The target is an ImmA/IrrE family metallo-endopeptidase from Microbacteriaceae.

Target sequence: MRQRNDGHERSIHELIADLGVSIEYSPDLPPGRLGAYLDDERRIIIRTGLTTPLERETLHHEYVHALYRDRASTPRAERRAERESAVMLVDEHRYAEAERNGLSALGIARHLDVPLAVVQVYQREILAGRIPDPRLRRLEWST

Starting binder: MPKRDENGKVVFSPEEDEHQYTYQIGHLALLALDIIRLMERIKKKGFSKISIEDLKELRILLKIAVEQLKNIIEFYERFKRKRKQ

The predicted pose of the binder on its target:
């Protein structure tokens, strides 16, 4: 099961380091910007003073930009970063259980320890058919 | 994509700022739908069946909405200043 293997997954810091990308914390991002990815420097910038869940979300978002070497900011690149970071942050098994137990989006976010916006994106992408619905997931293999 | 200016500060293009503004409005709209849905649940339960946990959840959602709106306002004011130049 994917959740049983999650205990062996690499941290976001290890994933970023594997790409050869550095992380810089800065108070100097423009208002309303929590992070940035500078491809010509291979560097992720994270605003200082974020809560732990917001910092984790921002790291995952910028990691996706770094993974794809995003050099041009397009709506498509931003939607991909949102979708893929949400998939990384949301444990599909725990999400499916929380949904079946009738938790609200905020209840799910609290249960999974992720920002509400992450759950909102995750739900929107399921409804749009851009990611699989985890409540319908079956075992990928059975040996 | 953002770049550093001559002073080393991270800057975003006008196109990136416009997209960010639209993105933030979209997320606030999703949050507003969640708030409305919770308020309808509270109303449906009636005065004698309201749980303190439902009211605490509403307070949290409203606080998040106020903070998100504050960020949108600051962003919009910055966007308008750049367009005047």
């Amino acid at each position: 099961m994917r959740q049983r293997n999650d205990g062996h997954e690499r941290s976001i810091h290890e994933l970023i380091a594997d790409l050869g990308v550095s992380i810089e914390y800065s108070p100097d991002l423009p208002p309303g910007r929590l992070g940035a990815y500078l491809d010509d420097e291979r560097r992720i910038i994270i605003r200082t003073g974020l809560t732990t869940p917001l910092e984790r979300e921002t790291l995952h978002h910028e990691y996706v930009h770094a993974l794809y070497r995003d050099r041009a900011s397009t709506p498509r690149a931003e939607r991909r970063a949102e979708r893929e970071s949400a998939v990384m942050l949301v444990d599909e098994h725990r999400y499916a259980e929380a949904e079946r137990n009738g938790l609200s989006a905020l209840g799910i976010a609290r249960h999974l320890d992720v920002p509400l916006a992450v759950v909102q994106v995750y739900q929107r992408e399921i409804l749009a058919g851009r990611i699989p619905d985890p409540r319908l997931r079956r075992l990928e293999w059975s040996t | 994509m953002p770049k550093r200016d001559e002073n080393g500060k991270v800057v975003f293009s006008p196109e990136e700022d416009e997209h960010q503004y639209t993105y933030q409005i979209g997320h606030l709209a999703l949050l507003a739908l969640d708030i409305i849905r919770l308020m309808e649940r509270i109303k449906k339960k009636g005065f004698s069946k309201i749980s303190i946990e439902d009211l605490k959840e509403l307070r949290i959602l409203l606080k998040i909405a106020v903070e998100q709106l504050k960020n949108i306002i600051e962003f919009y004011e910055r966007f308008k200043r750049k367009r005047k130049q």

All structures and changes in binding described here were predicted by a computational model, and none was measured.

## Mutant 1: D34→E

D34→E, in the binder's first helix, was predicted to improve binding, and the mutant became the current lead. The aspartate had hydrogen-bonded to target Q120, whereas the glutamate, one carbon longer, only grazed Q120 and A105. These contacts did not explain the gain.

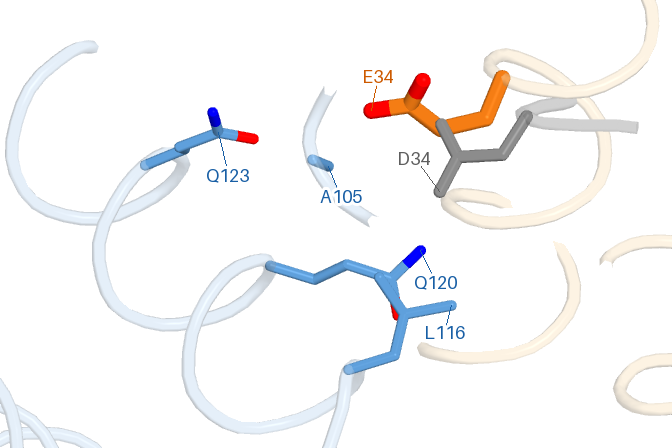
D34→E near target A105, L116, Q120 and Q123, with the old side chain gray, the new one orange and target residues blue. The close-ups each come from a single predicted structure, whose polar contacts are dashed; the discussion ignores those that don't recur across predictions.

## Mutant 2: M1→A, H27→R

With M1→A and H27→R, predicted affinity was about the same, so neither was kept. At the binder's N-terminus, alanine lost methionine's contact with target A72 but stayed against R71, adding a backbone hydrogen bond. In the first helix, arginine replaced histidine's hydrogen bond to target E82 with salt bridges to target E57 and E82, and touched A117. Charge pairs can yield little because charged groups must shed water to form them.

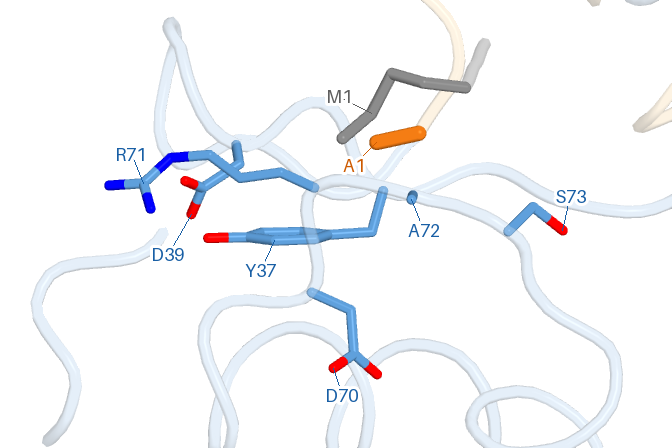
M1→A beside target Y37, D39 and D70 to S73.

## Mutant 3: E74→R

E74→R, in the second helix, left predicted binding essentially unchanged and was dropped. The glutamate had only brushed target P31, and the arginine found no lasting partner. Although small contacts with target A36 and P31 disappeared elsewhere, the charge at this position seemed to matter little.

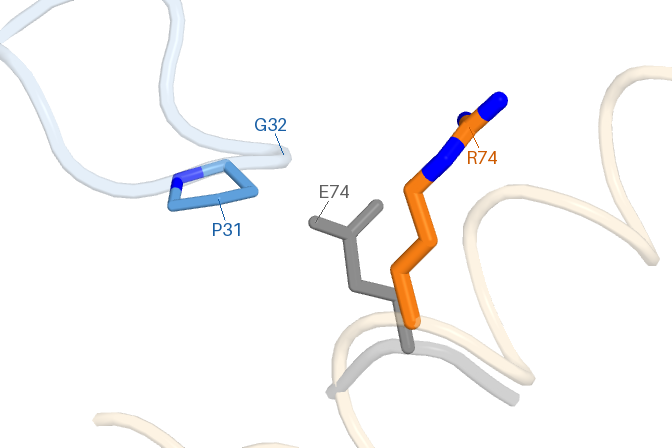
E74→R beside target P31 and G32.

## Mutant 4: R4→Y, E74→A, F75→N

The combination of R4→Y, E74→A and F75→N was predicted to bind better and became the current lead. On the binder's first strand, R4 had formed salt bridges with target E24 and E41 but sat near the like-charged R43. Tyrosine kept the contacts with target L38 and E41 and hydrogen-bonded to R43, trading the salt bridges for relief from repulsion.

In the second helix, A74 settled against target P31. N75 gave up phenylalanine's contacts with target G32 and R33 to touch P31 and hydrogen-bond to its backbone. Binder N71 also reached P31 and G32, while binder D17 lost its salt bridge to R33. A closer fit to this target loop may have helped, but no single mutation could be credited.

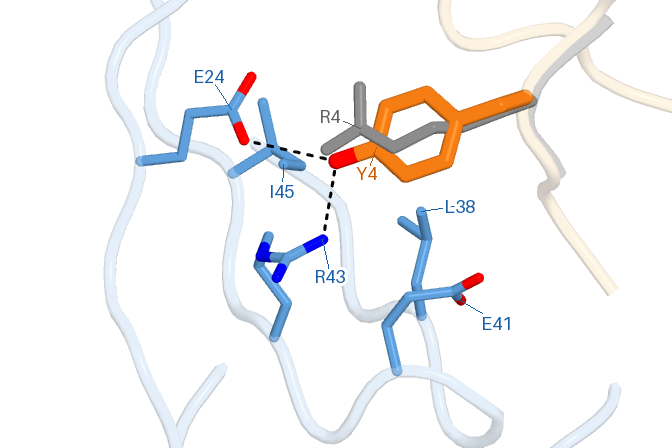
R4→Y among target E24, L38, E41, R43 and I45.

## Mutant 5: Q20→F

Predicted affinity was higher with Q20→F, which joined the current lead. This first-helix glutamine had rested against target R33, and phenylalanine covered both R33 and G32. Glycine leaves its backbone exposed and arginine offers a long, partly nonpolar side chain, so a flat ring probably suited this surface.

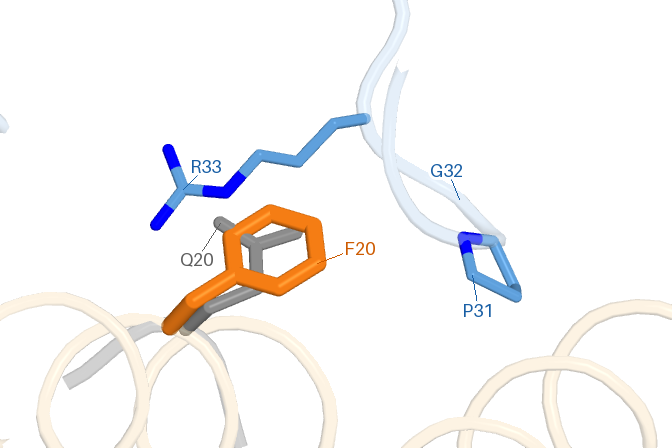
Q20→F beside target P31, G32 and R33.

## Mutant 6: L31→W

L31→W was predicted to impair binding severely and was discarded. Leucine, in the first helix, had lightly touched target L116 and Q120. Tryptophan made fuller contact with L116, but binder L30 lost Q120, and distant Y4 and F12 lost their respective links to target E24 and L29. The bulky ring may have disturbed how the whole binder sat.

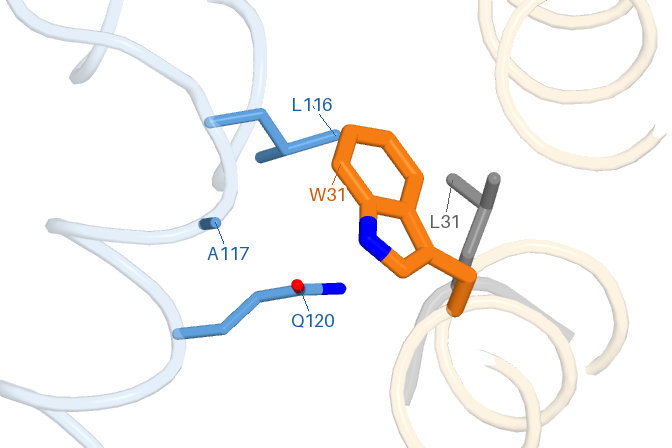
L31→W near target L116, A117 and Q120.

## Mutant 7: E57→I

The E57→I mutant was predicted to bind far worse and was set aside. The binder's glutamate, in the second helix, had hydrogen-bonded to target S104 while lying against L106. Isoleucine cannot make that side-chain bond, a plausible cause of the loss. The model could not place the mutant reliably, so its new contacts were unknown.

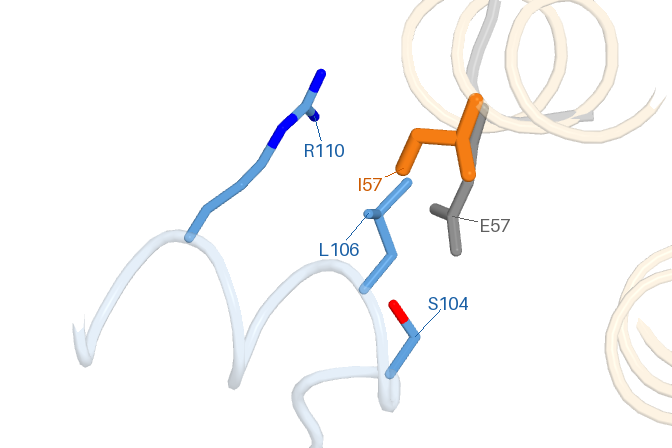
E57→I near target S104, L106 and R110, with the mutant overlaid on the earlier design's pose.

## Mutant 8: F12→D

With F12→D, predicted affinity was much lower, and the current lead stayed. From the loop before the first helix, phenylalanine had contacted target L29, P30, R33 and A36. A short, charged aspartate probably could not cover this largely nonpolar patch, even with R33 available as a partner. Here too the mutant's position on the target was uncertain.

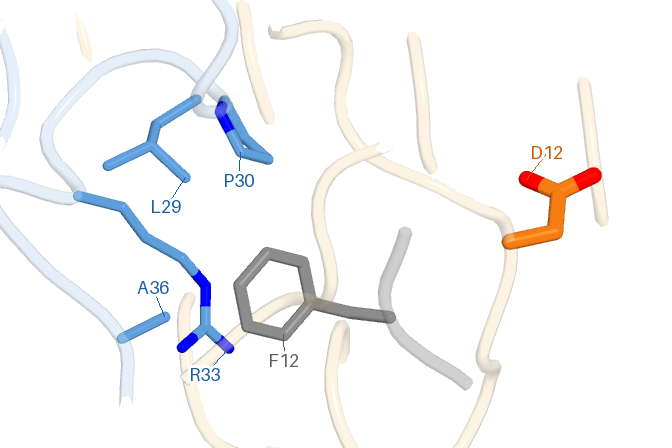
F12→D among target L29, P30, R33 and A36, with the mutant overlaid on the earlier design's pose.

## Mutant 9: A29→K, L38→Q

Together, A29→K and L38→Q were predicted to improve binding, and both entered the current lead. Neither first-helix position had touched the target consistently. Afterward, K29 still made no contact, Q38 just reached target S104, and binder E16 lost a backbone hydrogen bond to target R33. Polar residues generally suit exposed helix surfaces, but the contacts left this gain unexplained.

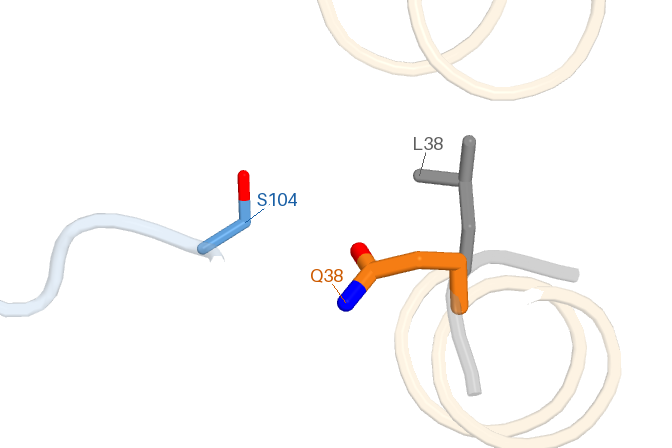
L38→Q beside target S104.

## Mutant 10: H27→R, L31→I

H27→R with L31→I made no clear difference to predicted affinity, and neither was retained. This time the arginine left histidine's partner, target E82, to touch A117 and hydrogen-bond to Q120. Isoleucine skimmed target L116 and Q120 as leucine had. Arginine's different partners here and in mutant 2 suggested that it had no strongly preferred site.

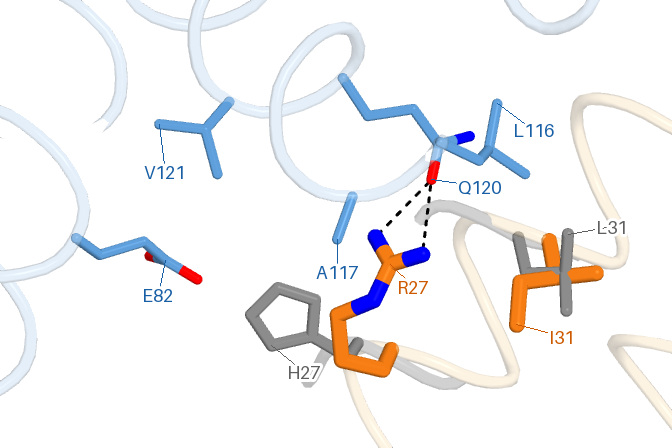
H27→R and L31→I near target E82, L116, A117, Q120 and V121.

## Mutant 11: E16→F, F20→M, E34→D

E16→F, F20→M and E34→D, all in the first helix, were predicted to impair binding greatly and were not kept. Where glutamate had touched target S73, F16 also reached R33 and E78. D34 added a contact with target S104 and a hydrogen bond to the backbone of A105. Methionine, however, lost G32 and only brushed R33, and the binder shifted on the target. Undoing two earlier favorable changes, at 20 and 34, may have outweighed the new contacts.

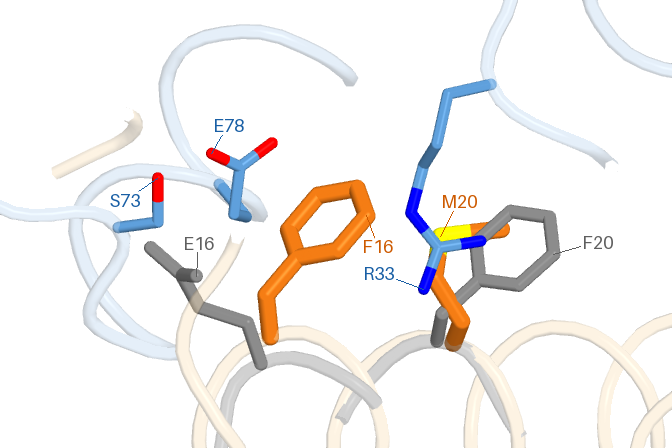
E16→F and F20→M near target R33, S73 and E78, with the old binder overlaid on the new pose.

## Mutant 12: Y4→H, F20→L, R37→L

Predicted affinity was far lower for Y4→H, F20→L and R37→L, so the current lead was unchanged. Histidine stayed against target L38 and E41 but exchanged tyrosine's hydrogen bonds to E24 and R43 for one to E41. Leucine at 20 kept R33 but lost G32. In the first helix, L37 lacked even arginine's faint contact with target S104. The missing ring at 20 was again a suspect, though not the only one.

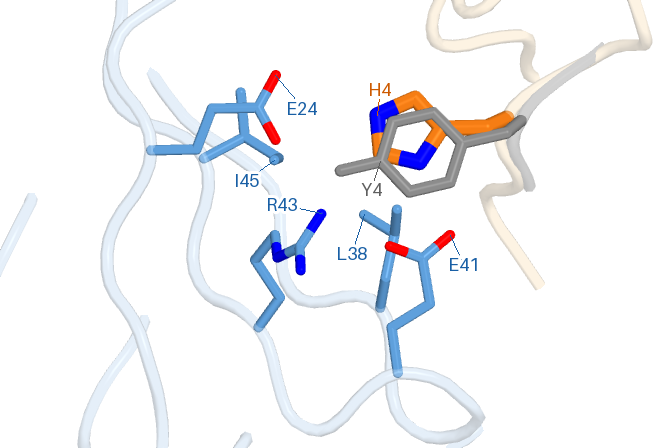
Y4→H among target E24, L38, E41, R43 and I45.

## Mutant 13: Y21→F, N71→T

A mutant carrying Y21→F and N71→T was predicted to bind about as well as the current lead and was not adopted. Neither ring at first-helix position 21 engaged the target. In the second helix, threonine kept asparagine's contact with target P31 but lost G32, and binder A74 slipped off P31. These small losses appeared tolerable.

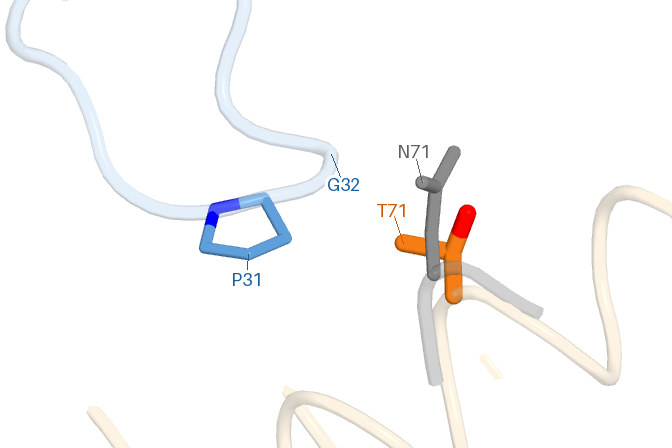
N71→T beside target P31 and G32.

## Mutant 14: N71→D

N71→D had no appreciable effect on predicted binding, so asparagine stayed. The similarly shaped aspartate lay against the same target residues, P31 and G32, suggesting that this site was indifferent to the added charge.

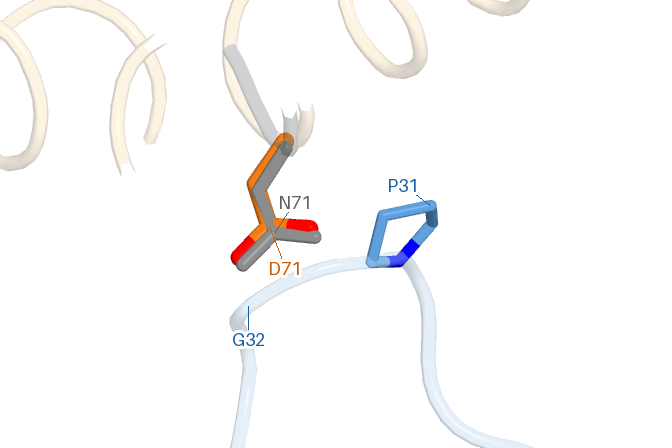
N71→D beside target P31 and G32.

## Mutant 15: Y4→R, L31→I

Predicted affinity held roughly level with Y4→R and L31→I, and neither was carried forward. In place of tyrosine's hydrogen bonds, arginine regained its salt bridges to target E24 and E41, along with its unfavorable proximity to R43. Isoleucine again only skimmed target L116 and Q120. This near tie suggested that tyrosine at 4 had not been the main source of mutant 4's gain.

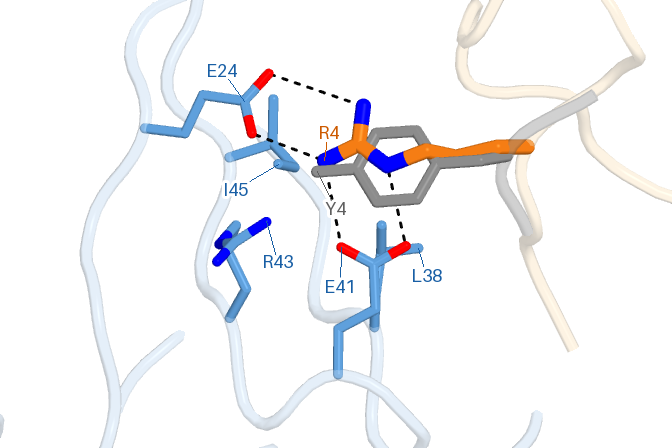
Y4→R among target E24, L38, E41, R43 and I45.

## Mutant 16: V10→I, E16→Q, F20→V

With V10→I, E16→Q and F20→V, the binder was predicted to bind much worse, and the mutations were dropped. On the second strand, isoleucine kept valine's contact with target I45 but lost L29. Q16 left target S73, V20 lost G32, and both only grazed R33. Every replacement of F20 had thus lost G32 and accompanied a large predicted decline, though always alongside other mutations.

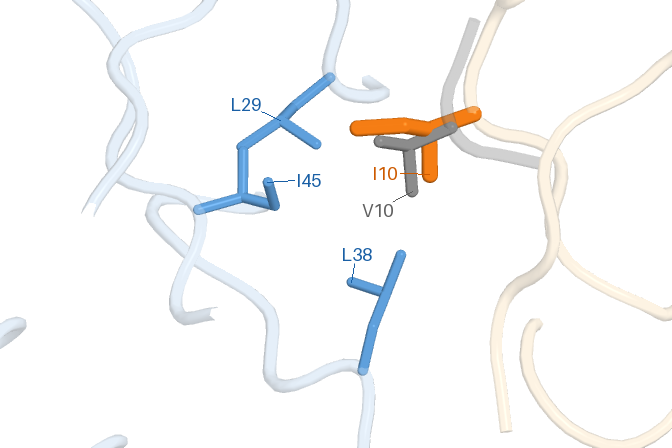
V10→I near target L29, L38 and I45.

## The final design

Mutant 9 was the best overall, predicted to bind far better than the starting binder and with a confidently modelled interface. It carried R4→Y, Q20→F, A29→K, D34→E, L38→Q, E74→A and F75→N.

Final binder: MPKYDENGKVVFSPEEDEHFYTYQIGHLKLLALEIIRQMERIKKKGFSKISIEDLKELRILLKIAVEQLKNIIANYERFKRKRKQ

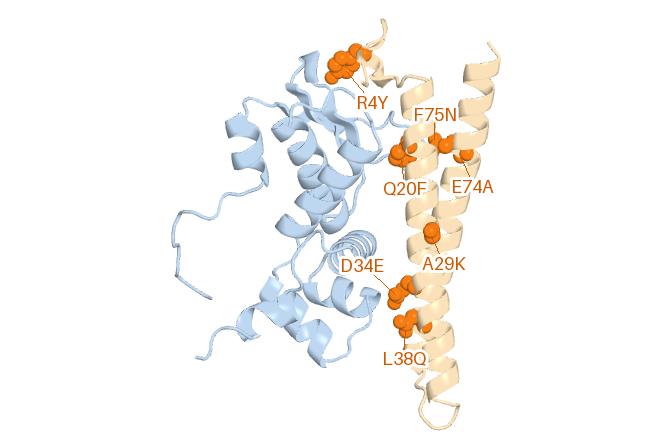
The final complex, with the target pale blue, the binder pale orange and side chains that differ from the start as orange spheres.

## What the target wants

The predictions favored covering the target's L29 to A36 stretch with phenylalanines at binder positions 12 and 20. Small or polar side chains at 71, 74 and 75 fitted around target P31, although 74 and 75 were favored only as part of a combination. Elsewhere, the model preferred glutamate at binder 57, against target S104 and L106, and glutamate over aspartate at 34. Lysine at 29 and glutamine at 38 were favored as a pair, for unclear reasons.

Tyrosine or arginine appeared to serve at binder 4, facing target E24, E41 and R43, as did histidine or arginine at 27 and leucine or isoleucine at 31. The predictions argued against aspartate at 12, tryptophan at 31, isoleucine at 57 and, less directly, aliphatic side chains at 20. Extra salt bridges or contacts did not reliably raise predicted affinity.